Scientist: The target is a WGR domain-containing protein from Cyanophyceae, possibly just one domain of it, and the binder is a nanobody.

Target: MPTYEMELWQTHRWQKETRYYICRLEQDLFGQWLISSEWGGLRVGRRRLREELYDTYDLALARLEQVNRKRIRRKYERALW

Starting nanobody: QVQLQQSGGGLVQAGGSLRLSCAASGRTSSIRDMGWFRQAPGKEREFVGGIRFTGGTTTYADSVRGRFTISRDDAKATVYLQMNSLKPEDTAVYYCATRPRSSSYDDLSPQDIWGQGTQVTVSS

The predicted pose of the binder on its target:
């Protein structure tokens, strides 16, 4: 059975005007740490996806923090949805 | 929603081969991986092998490496487990599973989705 440490998983949602960005710290089916990102337009446009595997939780967490800091620098606000 | 329908399996003599199928339906575009697991009576369910859809990378448990092969038919949203050189200790119920990508509105990742299970019996 895959071993999930679900208490460590995080979801962050960001919005700027009609654009959104979601990033998740999670594990894939095999238990490997994963940063899963999705972004696009709320009304129009194609959605983009990115999935990045990391050997350890600490590496994935560092990446998540980098992604979140970039959203703040780009003037995104946390979404309420 | 994703559903997984399994087929294949059955009774085979030691040294024989079987091919299991796992067909996905529903929101198949949310699937990014598929795993095979097995459970023998009185034992814990164990990982057999899996495939990541991006890049096609496969991984296998040591007990089946070199004998089992996982492949994918992109057009049919179906994953296969080719089992060669079967041994009596491979006797188990085999399950496929996936963890689909979460929807944009869910705070938690969805639960793993499991197929219904397929019996494989290997006689000596």
């Amino acid at each position: 059975m895959p071993t999930y440490e679900m208490e460590l998983w995080q979801t962050h949602r960001w919005q700027k005007e009609t654009r959104y960005y979601i990033c998740r710290l999670e594990q894939d089916l095999f238990g490997q740490w994963l940063i899963s990102s999705e972004w696009g337009g709320l009304r129009v446009g194609r959605r983009r996806l990115r999935e990045e595997l990391y050997d350890t939780y600490d590496l994935a967490l560092a990446r998540l923090e980098q992604v979140n800091r970039k959203r703040i620098r780009r003037k995104y606000e946390r979404a309420l949805w | 929603q994703v559903q997984l329908q399994q087929s294949g399996g059955g009774l085979v003599q030691a040294g024989g081969s079987l091919r299991l199928s796992c067909a996905a339906s529903g929101r198949t575009s949310s699937i990014r991986d598929m795993g095979w697991f097995r459970q023998a009576p009185g034992k814990e369910r164990e990982f057999v092998g899996g495939i990541r859809f991006t890049g096609g990378t496969t991984t296998y448990a040591d007990s089946v490496r070199g004998r089992f092969t996982i492949s994918r038919d992109d057009a049919k949203a179906t994953v296969y487990l080719q089992m060669n050189s079967l041994k009596p200790e491979d006797t188990a119920v085999y399950y496929c599973a996936t963890r689909p990508r979460s929807s944009s509105y869910d705070d938690l990742s969805p639960q793993d989705i499991w197929g219904q299970g397929t019996q494989v019996t290997v006689s000596s």

With each chain numbered sequentially, not by an antibody scheme, what is the site like?

Colleague: It is a sheet face with adjoining loops. The nanobody's CDR3 reaches the target's charged Arg13, Arg24, Glu26 and Glu51. CDR1 and CDR2 meet the target's Asp28, Leu29 and Phe30, while framework residues cover its N-terminus. Every structure and outcome here is computed, and no affinity is measured.

Scientist: With that nanobody as the template, what does Gly50→Ser + Asp112→Gly do?

Colleague: It is predicted to impair binding greatly. In the template, CDR2's Gly50 grazes target Phe30, and CDR3's Asp112 hydrogen-bonds to target Tyr4. Glycine cannot make that side-chain bond, but the mutant has no reliable placement, so the cause stays open.

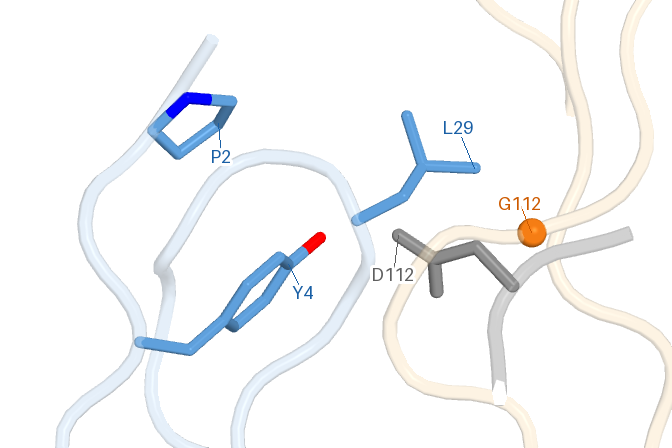
Asp112→Gly near target Pro2, Tyr4 and Leu29, with old side chains gray, new ones orange and target residues blue. Only one of the repeated predictions is pictured each time, with dashes for its possible hydrogen bonds; the text follows the consensus of the predictions, so the two can differ.

Scientist: And Asp107→Trp + Asp112→Ser?

Colleague: That mutant is far less likely to bind, by the model, and cannot be docked convincingly. CDR3's Asp107 forms a salt bridge with target Arg13, which neutral tryptophan cannot supply. Shortening Asp112 may also cost its bond to target Tyr4.

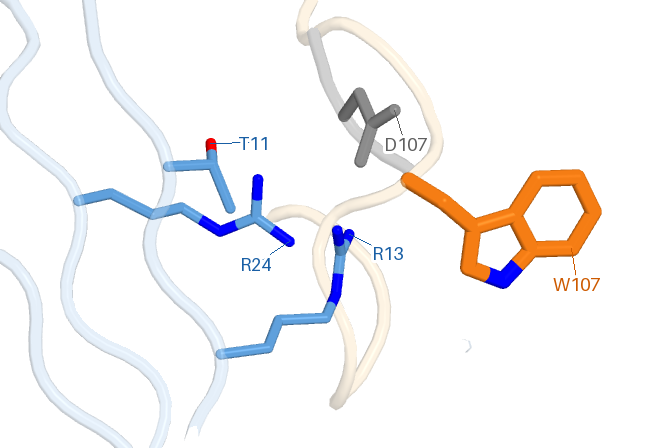
Asp107→Trp, overlaid on the template's pose, near target Thr11, Arg13 and Arg24.

Scientist: What about Gly50→Ser + Asp107→Tyr?

Colleague: Again, it is predicted to impair binding severely, leaving no dependable structure. Tyrosine removes the charge facing target Arg13, and serine adds a side chain beside target Phe30. Either could be responsible, so the starting nanobody remains the template.

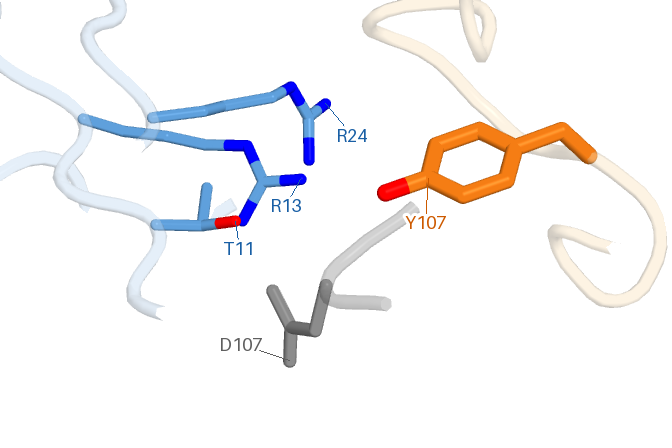
Asp107→Tyr, overlaid on the template's pose, near target Thr11, Arg13 and Arg24.

Scientist: How does Arg52→Tyr + Ser102→Arg fare?

Colleague: It is predicted to improve binding and becomes the template. In CDR2, Arg52's salt bridge to target Asp28 and hydrogen bond to target Gln32 give way to a tyrosine that hydrogen-bonds to Asp28 and lies against it, still touching target Phe30 and Leu53. A ring with a hydroxyl plausibly suits that partly greasy, partly polar patch.

In CDR3, Ser102 only brushes target Arg24. Arg102 rests against it despite their like charges and forms a salt bridge with target Glu26, which the binder's Arg32 releases. The credit cannot be divided between the replacements.

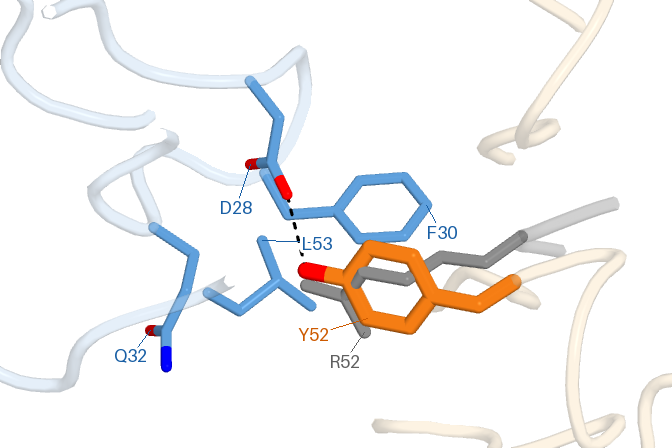
Arg52→Tyr among target Asp28, Phe30, Gln32 and Leu53.

Scientist: What follows from Gly50→His + Arg102→Thr?

Colleague: By the model, this mutant is much less likely to bind, and its position is unresolved. Threonine has neither the reach nor the charge to pair with target Glu26, and histidine may crowd the space by target Phe30.

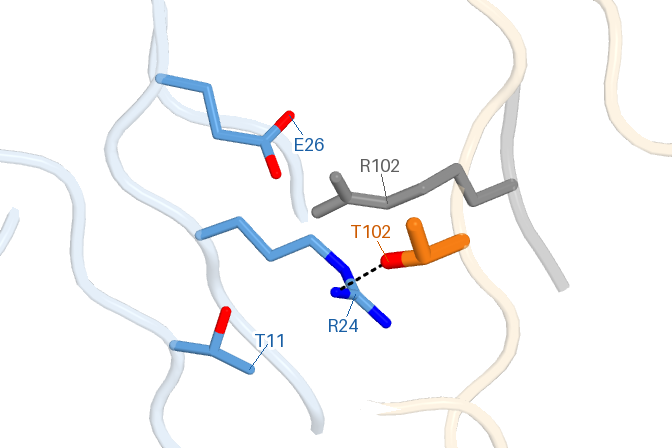
Arg102→Thr near target Thr11, Arg24 and Glu26.

Scientist: And Thr98→Asn + Arg99→Lys, both in CDR3?

Colleague: They are predicted to impair binding. Position 98 skims target Leu29 either way. Arg99 hydrogen-bonds to the backbone of target Gln27 and Asp28, whereas lysine merely leans on that stretch, suggesting that arginine's branched set of donors matters beyond its charge. The framework also loses contacts with target Met1, though the binder's Asp112 regains target Tyr4.

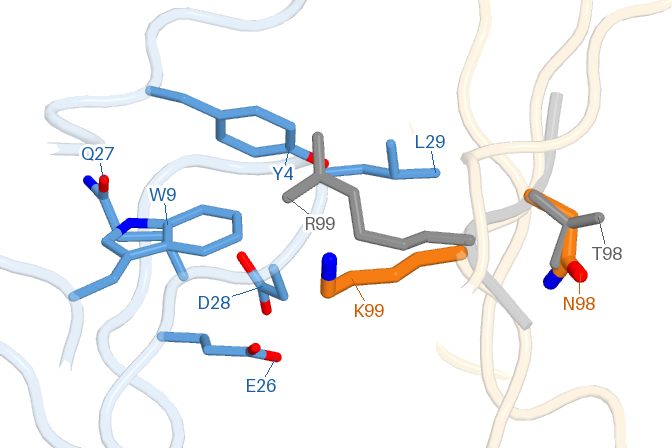
Thr98→Asn + Arg99→Lys near target Tyr4, Trp9, Glu26, Gln27, Asp28 and Leu29.

Scientist: What happens with Gly35→Pro + Asp107→Glu?

Colleague: The mutant is far less likely to bind, by the model, with no trustworthy complex to inspect. Gly35, in CDR1, lightly touches target Leu29 and Phe30, and proline could distort the backbone there. Glutamate keeps the charge opposite target Arg13 but carries it farther out.

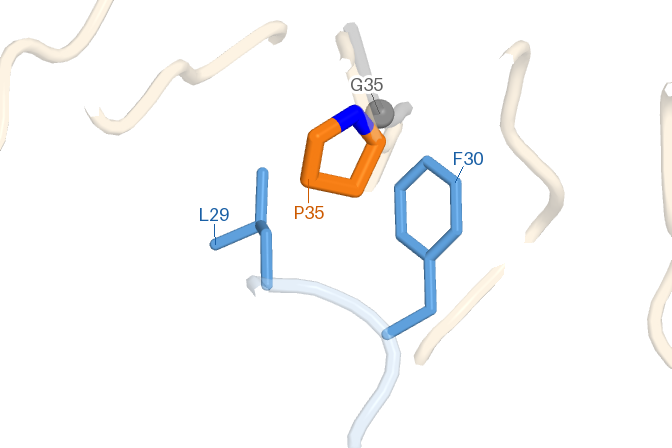
Gly35→Pro, overlaid on the template's pose, beside target Leu29 and Phe30.

Scientist: Suppose we take Tyr52→Asp + Arg99→Leu.

Colleague: That is predicted to impair binding heavily, and no clear arrangement emerges. Aspartate would swap the ring against target Phe30 and Leu53 for a negative charge near target Asp28. Leucine's side chain cannot donate Arg99's hydrogen bonds to the target backbone.

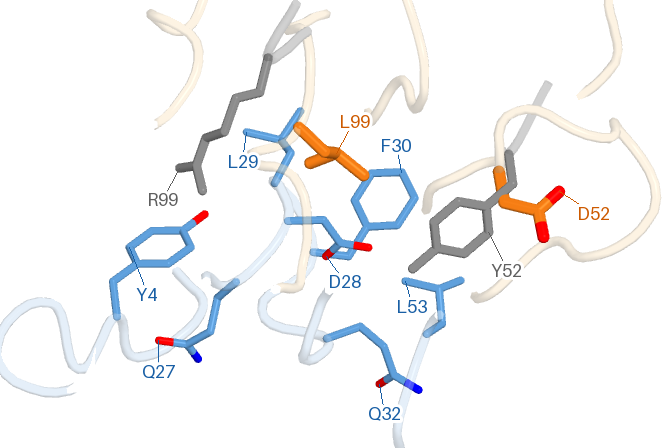
Tyr52→Asp + Arg99→Leu, overlaid on the template's pose, near target Gln27, Asp28, Leu29, Phe30 and Leu53.

Scientist: What of Gly50→Val + Pro110→Gly?

Colleague: By the model, it is much less likely to bind. Valine presses on target Phe30 more than glycine does, but the nanobody shifts, and its Tyr52 leaves target Asp28 and Phe30 for Gln32. CDR3 also loses Pro110's contact with target Trp9. Filling one gap may displace a better contact next door.

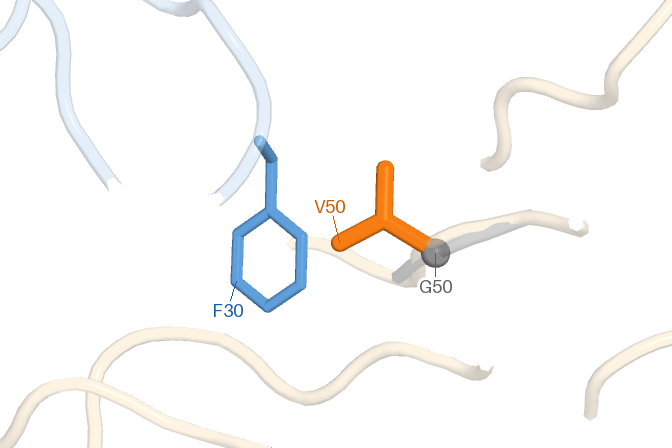
Gly50→Val beside target Phe30, with the template overlaid on the mutant's pose.

Scientist: And Asp33→Ser + Tyr52→Pro?

Colleague: A large change, predicted to impair binding. In CDR1, serine keeps Asp33's contact with target Phe30 and removes a like charge near target Asp28. Proline, however, hardly reaches Phe30 and gives up tyrosine's contacts with target Asp28 and Leu53, probably the costlier change. The framework's hold on target Met1 loosens too.

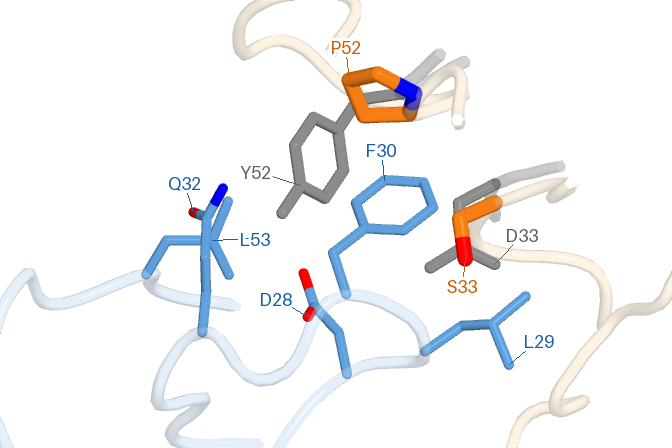
Asp33→Ser + Tyr52→Pro near target Asp28, Leu29, Phe30, Gln32 and Leu53.

Scientist: How about Asp33→Thr + Arg99→Lys?

Colleague: This mutant is less likely to bind, by the model. Threonine also keeps target Phe30 without the charge repulsion. Lysine now touches target Tyr4, Trp9 and Leu29 and forms a salt bridge with Glu26, yet again lacks arginine's bonds to the target backbone. The new contacts apparently do not compensate.

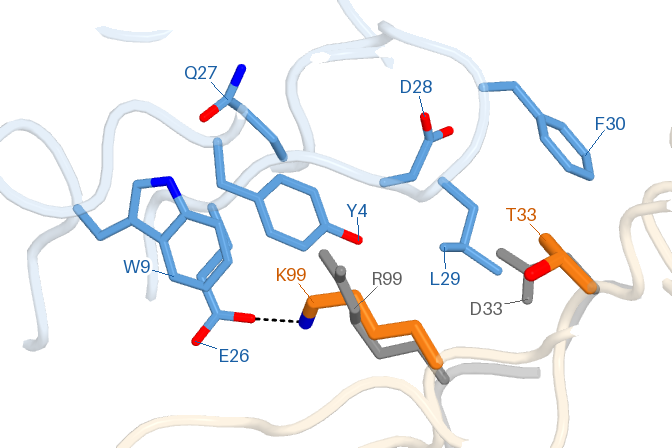
Asp33→Thr + Arg99→Lys near target Tyr4, Trp9, Glu26, Asp28, Leu29 and Phe30.

Scientist: What does Asp33→Gly + Gly50→Ile give?

Colleague: It is predicted to impair binding sharply, and the model finds no credible fit. Both positions border target Phe30. One loses a side chain that touches the ring, while the other gains a branched one that may not have room.

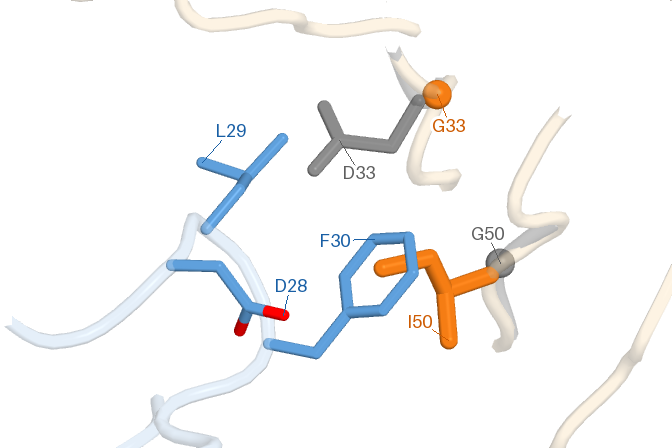
Asp33→Gly + Gly50→Ile, overlaid on the template's pose, near target Asp28, Leu29 and Phe30.

Scientist: And Asp33→Ser + Arg99→Gly?

Colleague: Far less likely to bind, by the model. Serine retains target Phe30, but glycine abandons the bonds to target Gln27 and Asp28 and scarcely meets Leu29. Farther along CDR3, Ser104 loses target Glu38, Asp107 its salt bridge to target Arg13, and Pro110 target Trp9. Arg99 may therefore help position the whole loop.

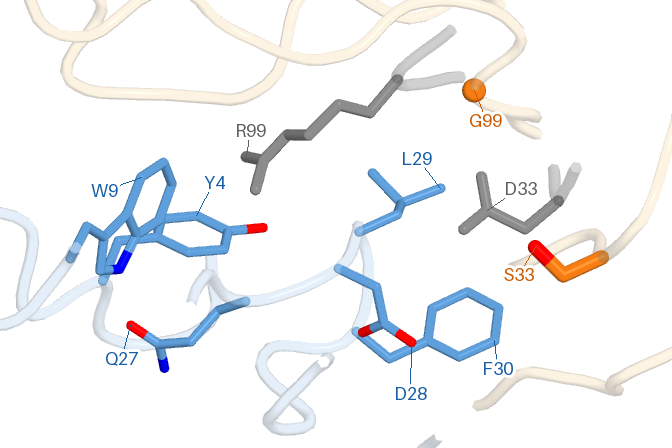
Asp33→Ser + Arg99→Gly near target Tyr4, Trp9, Gln27, Asp28, Leu29 and Phe30.

Scientist: What about Ser103→Glu + Leu108→Glu in CDR3?

Colleague: The pair is predicted to improve binding, and the template now carries both. Position 103 goes from glancing contact with target Arg24 to glancing contact with target Arg47, and 108 has no lasting contact before or after. The binder's Tyr105 gains target Tyr20 and Leu42. Negative charge might suit this arginine-rich area, but the glutamates' own contacts do not explain the gain.

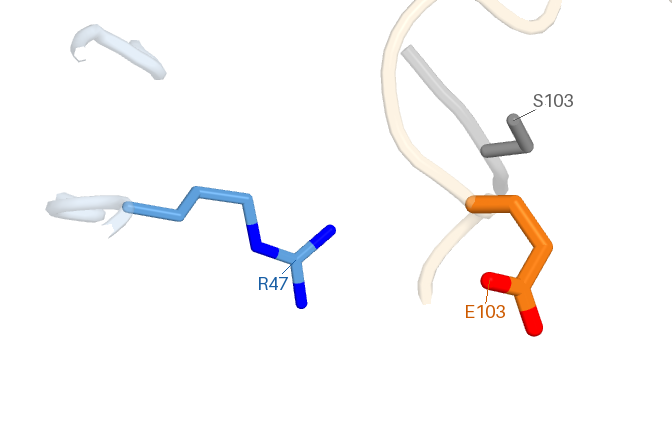
Ser103→Glu near target Arg47.

Scientist: And their neighbors, Tyr105→Pro + Asp106→Tyr?

Colleague: This mutant is more likely to bind, by the model, and takes over as the template. Proline keeps Tyr105's contacts with target Tyr20 and Trp81, drops Leu42, and hydrogen-bonds through its backbone to target Arg13. Tyr106 settles against Trp81, giving up Asp106's backbone bonds to target Arg13 and Arg24.

The backbones of the binder's Glu103, Asp107 and Glu108 gain bonds to target Arg47, Arg13 and Arg24, respectively, although Pro110 leaves target Trp9. Proline's rigidity may shape the loop to present those backbone oxygens, but neither replacement is tested alone.

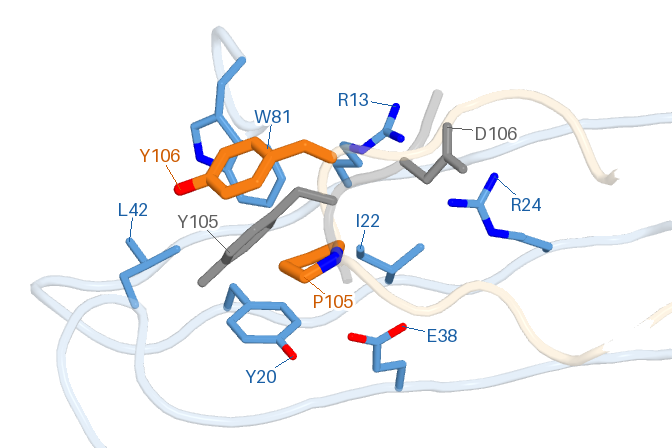
Tyr105→Pro + Asp106→Tyr near target Arg13, Tyr20, Arg24, Leu42 and Trp81.

Scientist: What comes of Arg102→Ser + Pro105→Tyr?

Colleague: It is predicted to impair binding substantially. Tyrosine touches more of the target, adding Ile22 and Leu42, but lacks proline's backbone bond to target Arg13. Serine keeps a backbone bond to target Arg47 while losing Arg24 and the Glu26 salt bridge, and the binder's Glu103 lets go of Arg47. Extra surface contact seems a poor exchange for these polar links.

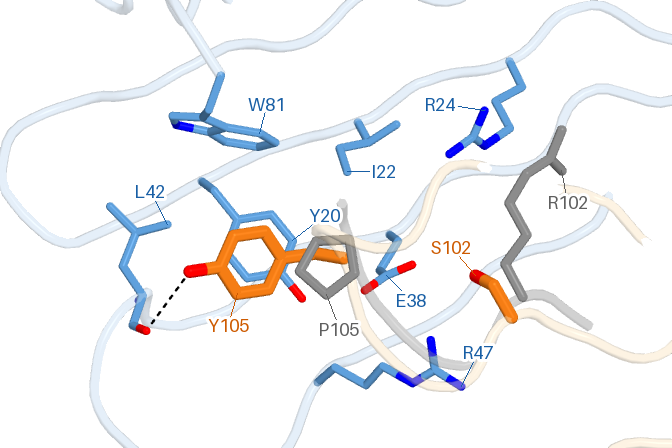
Arg102→Ser + Pro105→Tyr near target Tyr20, Ile22, Arg24, Leu42, Arg47 and Trp81.

Scientist: And Arg99→Tyr + Glu103→Asp?

Colleague: By the model, that is less likely to bind. Aspartate preserves the backbone bond to target Arg47. Tyrosine only grazes target Trp9, Gln27 and Leu29, without arginine's bond to the Gln27 backbone, making it the likelier cause. Backbone bonds from the binder's Arg45 to target Met1 and its Glu108 to target Arg24 also disappear.

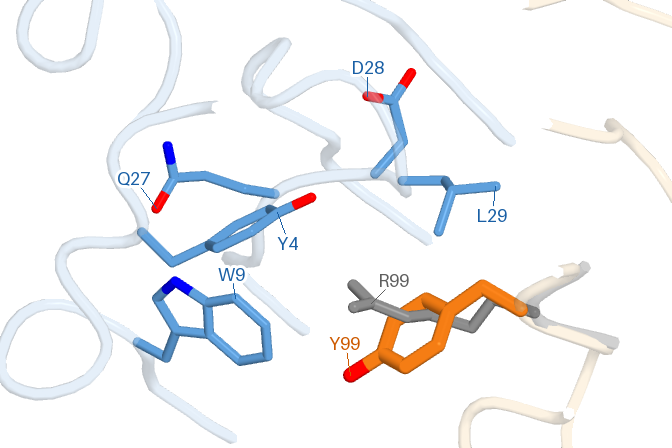
Arg99→Tyr near target Tyr4, Trp9, Gln27, Asp28 and Leu29.

Scientist: How does Thr98→Tyr + Asp107→Glu compare?

Colleague: It is predicted to impair binding. Tyrosine, for all its size, makes no more of target Leu29 than threonine does. Glu107 keeps the backbone bond to target Arg24 but loses the one to Arg13, and the binder's Arg101 sits less snugly on target Glu51. The shorter acid may fit the loop better.

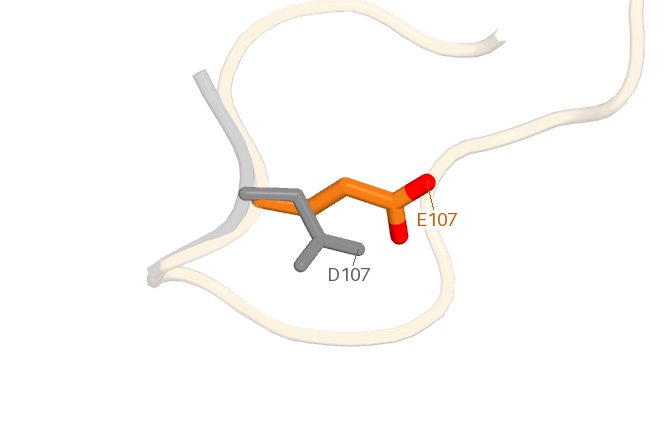
Asp107→Glu, with no target residue close enough to be drawn.

Scientist: And Thr59→Met + Arg102→Lys?

Colleague: The mutant is less likely to bind, by the model, so the template stands. In CDR2, methionine touches target Phe30 as threonine does. Lysine keeps the contacts with target Arg24 and Arg47 but misses the Glu26 salt bridge, perhaps leaving its charge beside Arg24 unbalanced. The binder's Glu108 also loses its bond to Arg24.

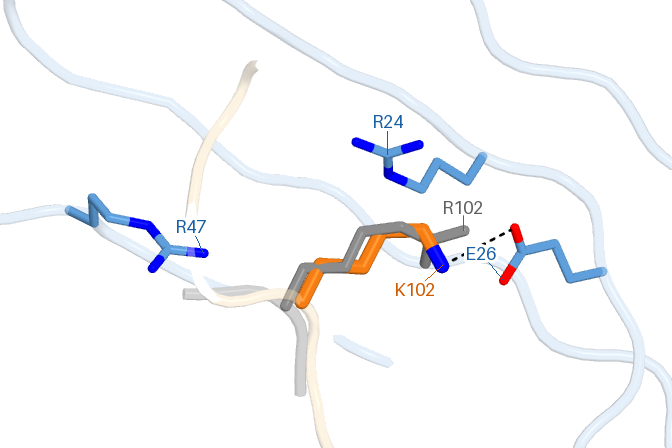
Arg102→Lys near target Arg24, Glu26 and Arg47.

Scientist: Which design is best overall?

Colleague: The one carrying Arg52→Tyr + Ser102→Arg + Ser103→Glu + Tyr105→Pro + Asp106→Tyr + Leu108→Glu. By the model, it is far more likely to bind than the starting nanobody, and its interface is confidently predicted.

Final nanobody: QVQLQQSGGGLVQAGGSLRLSCAASGRTSSIRDMGWFRQAPGKEREFVGGIYFTGGTTTYADSVRGRFTISRDDAKATVYLQMNSLKPEDTAVYYCATRPRRESPYDESPQDIWGQGTQVTVSS

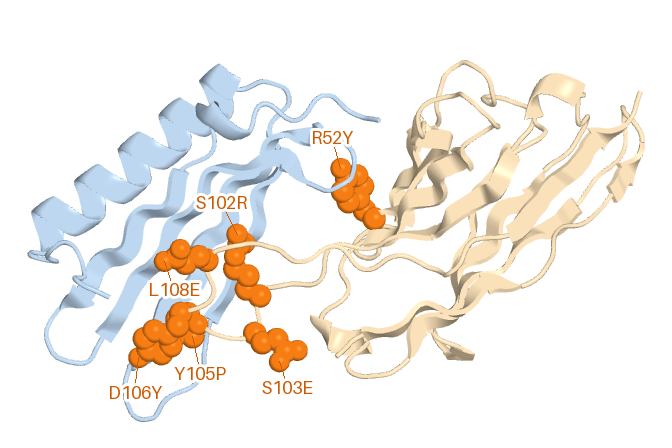
The final complex, with the target pale blue, the nanobody pale orange and side chains that differ from the start as orange spheres.

Scientist: So what does this target want from a binder?

Colleague: The predictions favor Tyr52 against target Asp28, Phe30 and Leu53, with framework Phe37, Arg45, Phe47 and Trp114 covering the target's N-terminus, Leu29 and Phe30. They favor binder arginines at 99 for the target Gln27 backbone, at 102 for target Glu26, and at 32 and 101 for target Glu51. Further along CDR3, they favor Pro105 and Tyr106 against target Trp81, with Glu103, Asp107 and Glu108 in a loop whose backbone meets the target's arginines.

They disfavor replacing Arg99 or Arg102, even with lysine, losing the ring at 52, enlarging Asp107, or adding a side chain at Gly50. Removing Asp33's apparent repulsion rescues none of the mutants that include that change. Since every replacement comes with a partner, these preferences for individual positions remain inferences.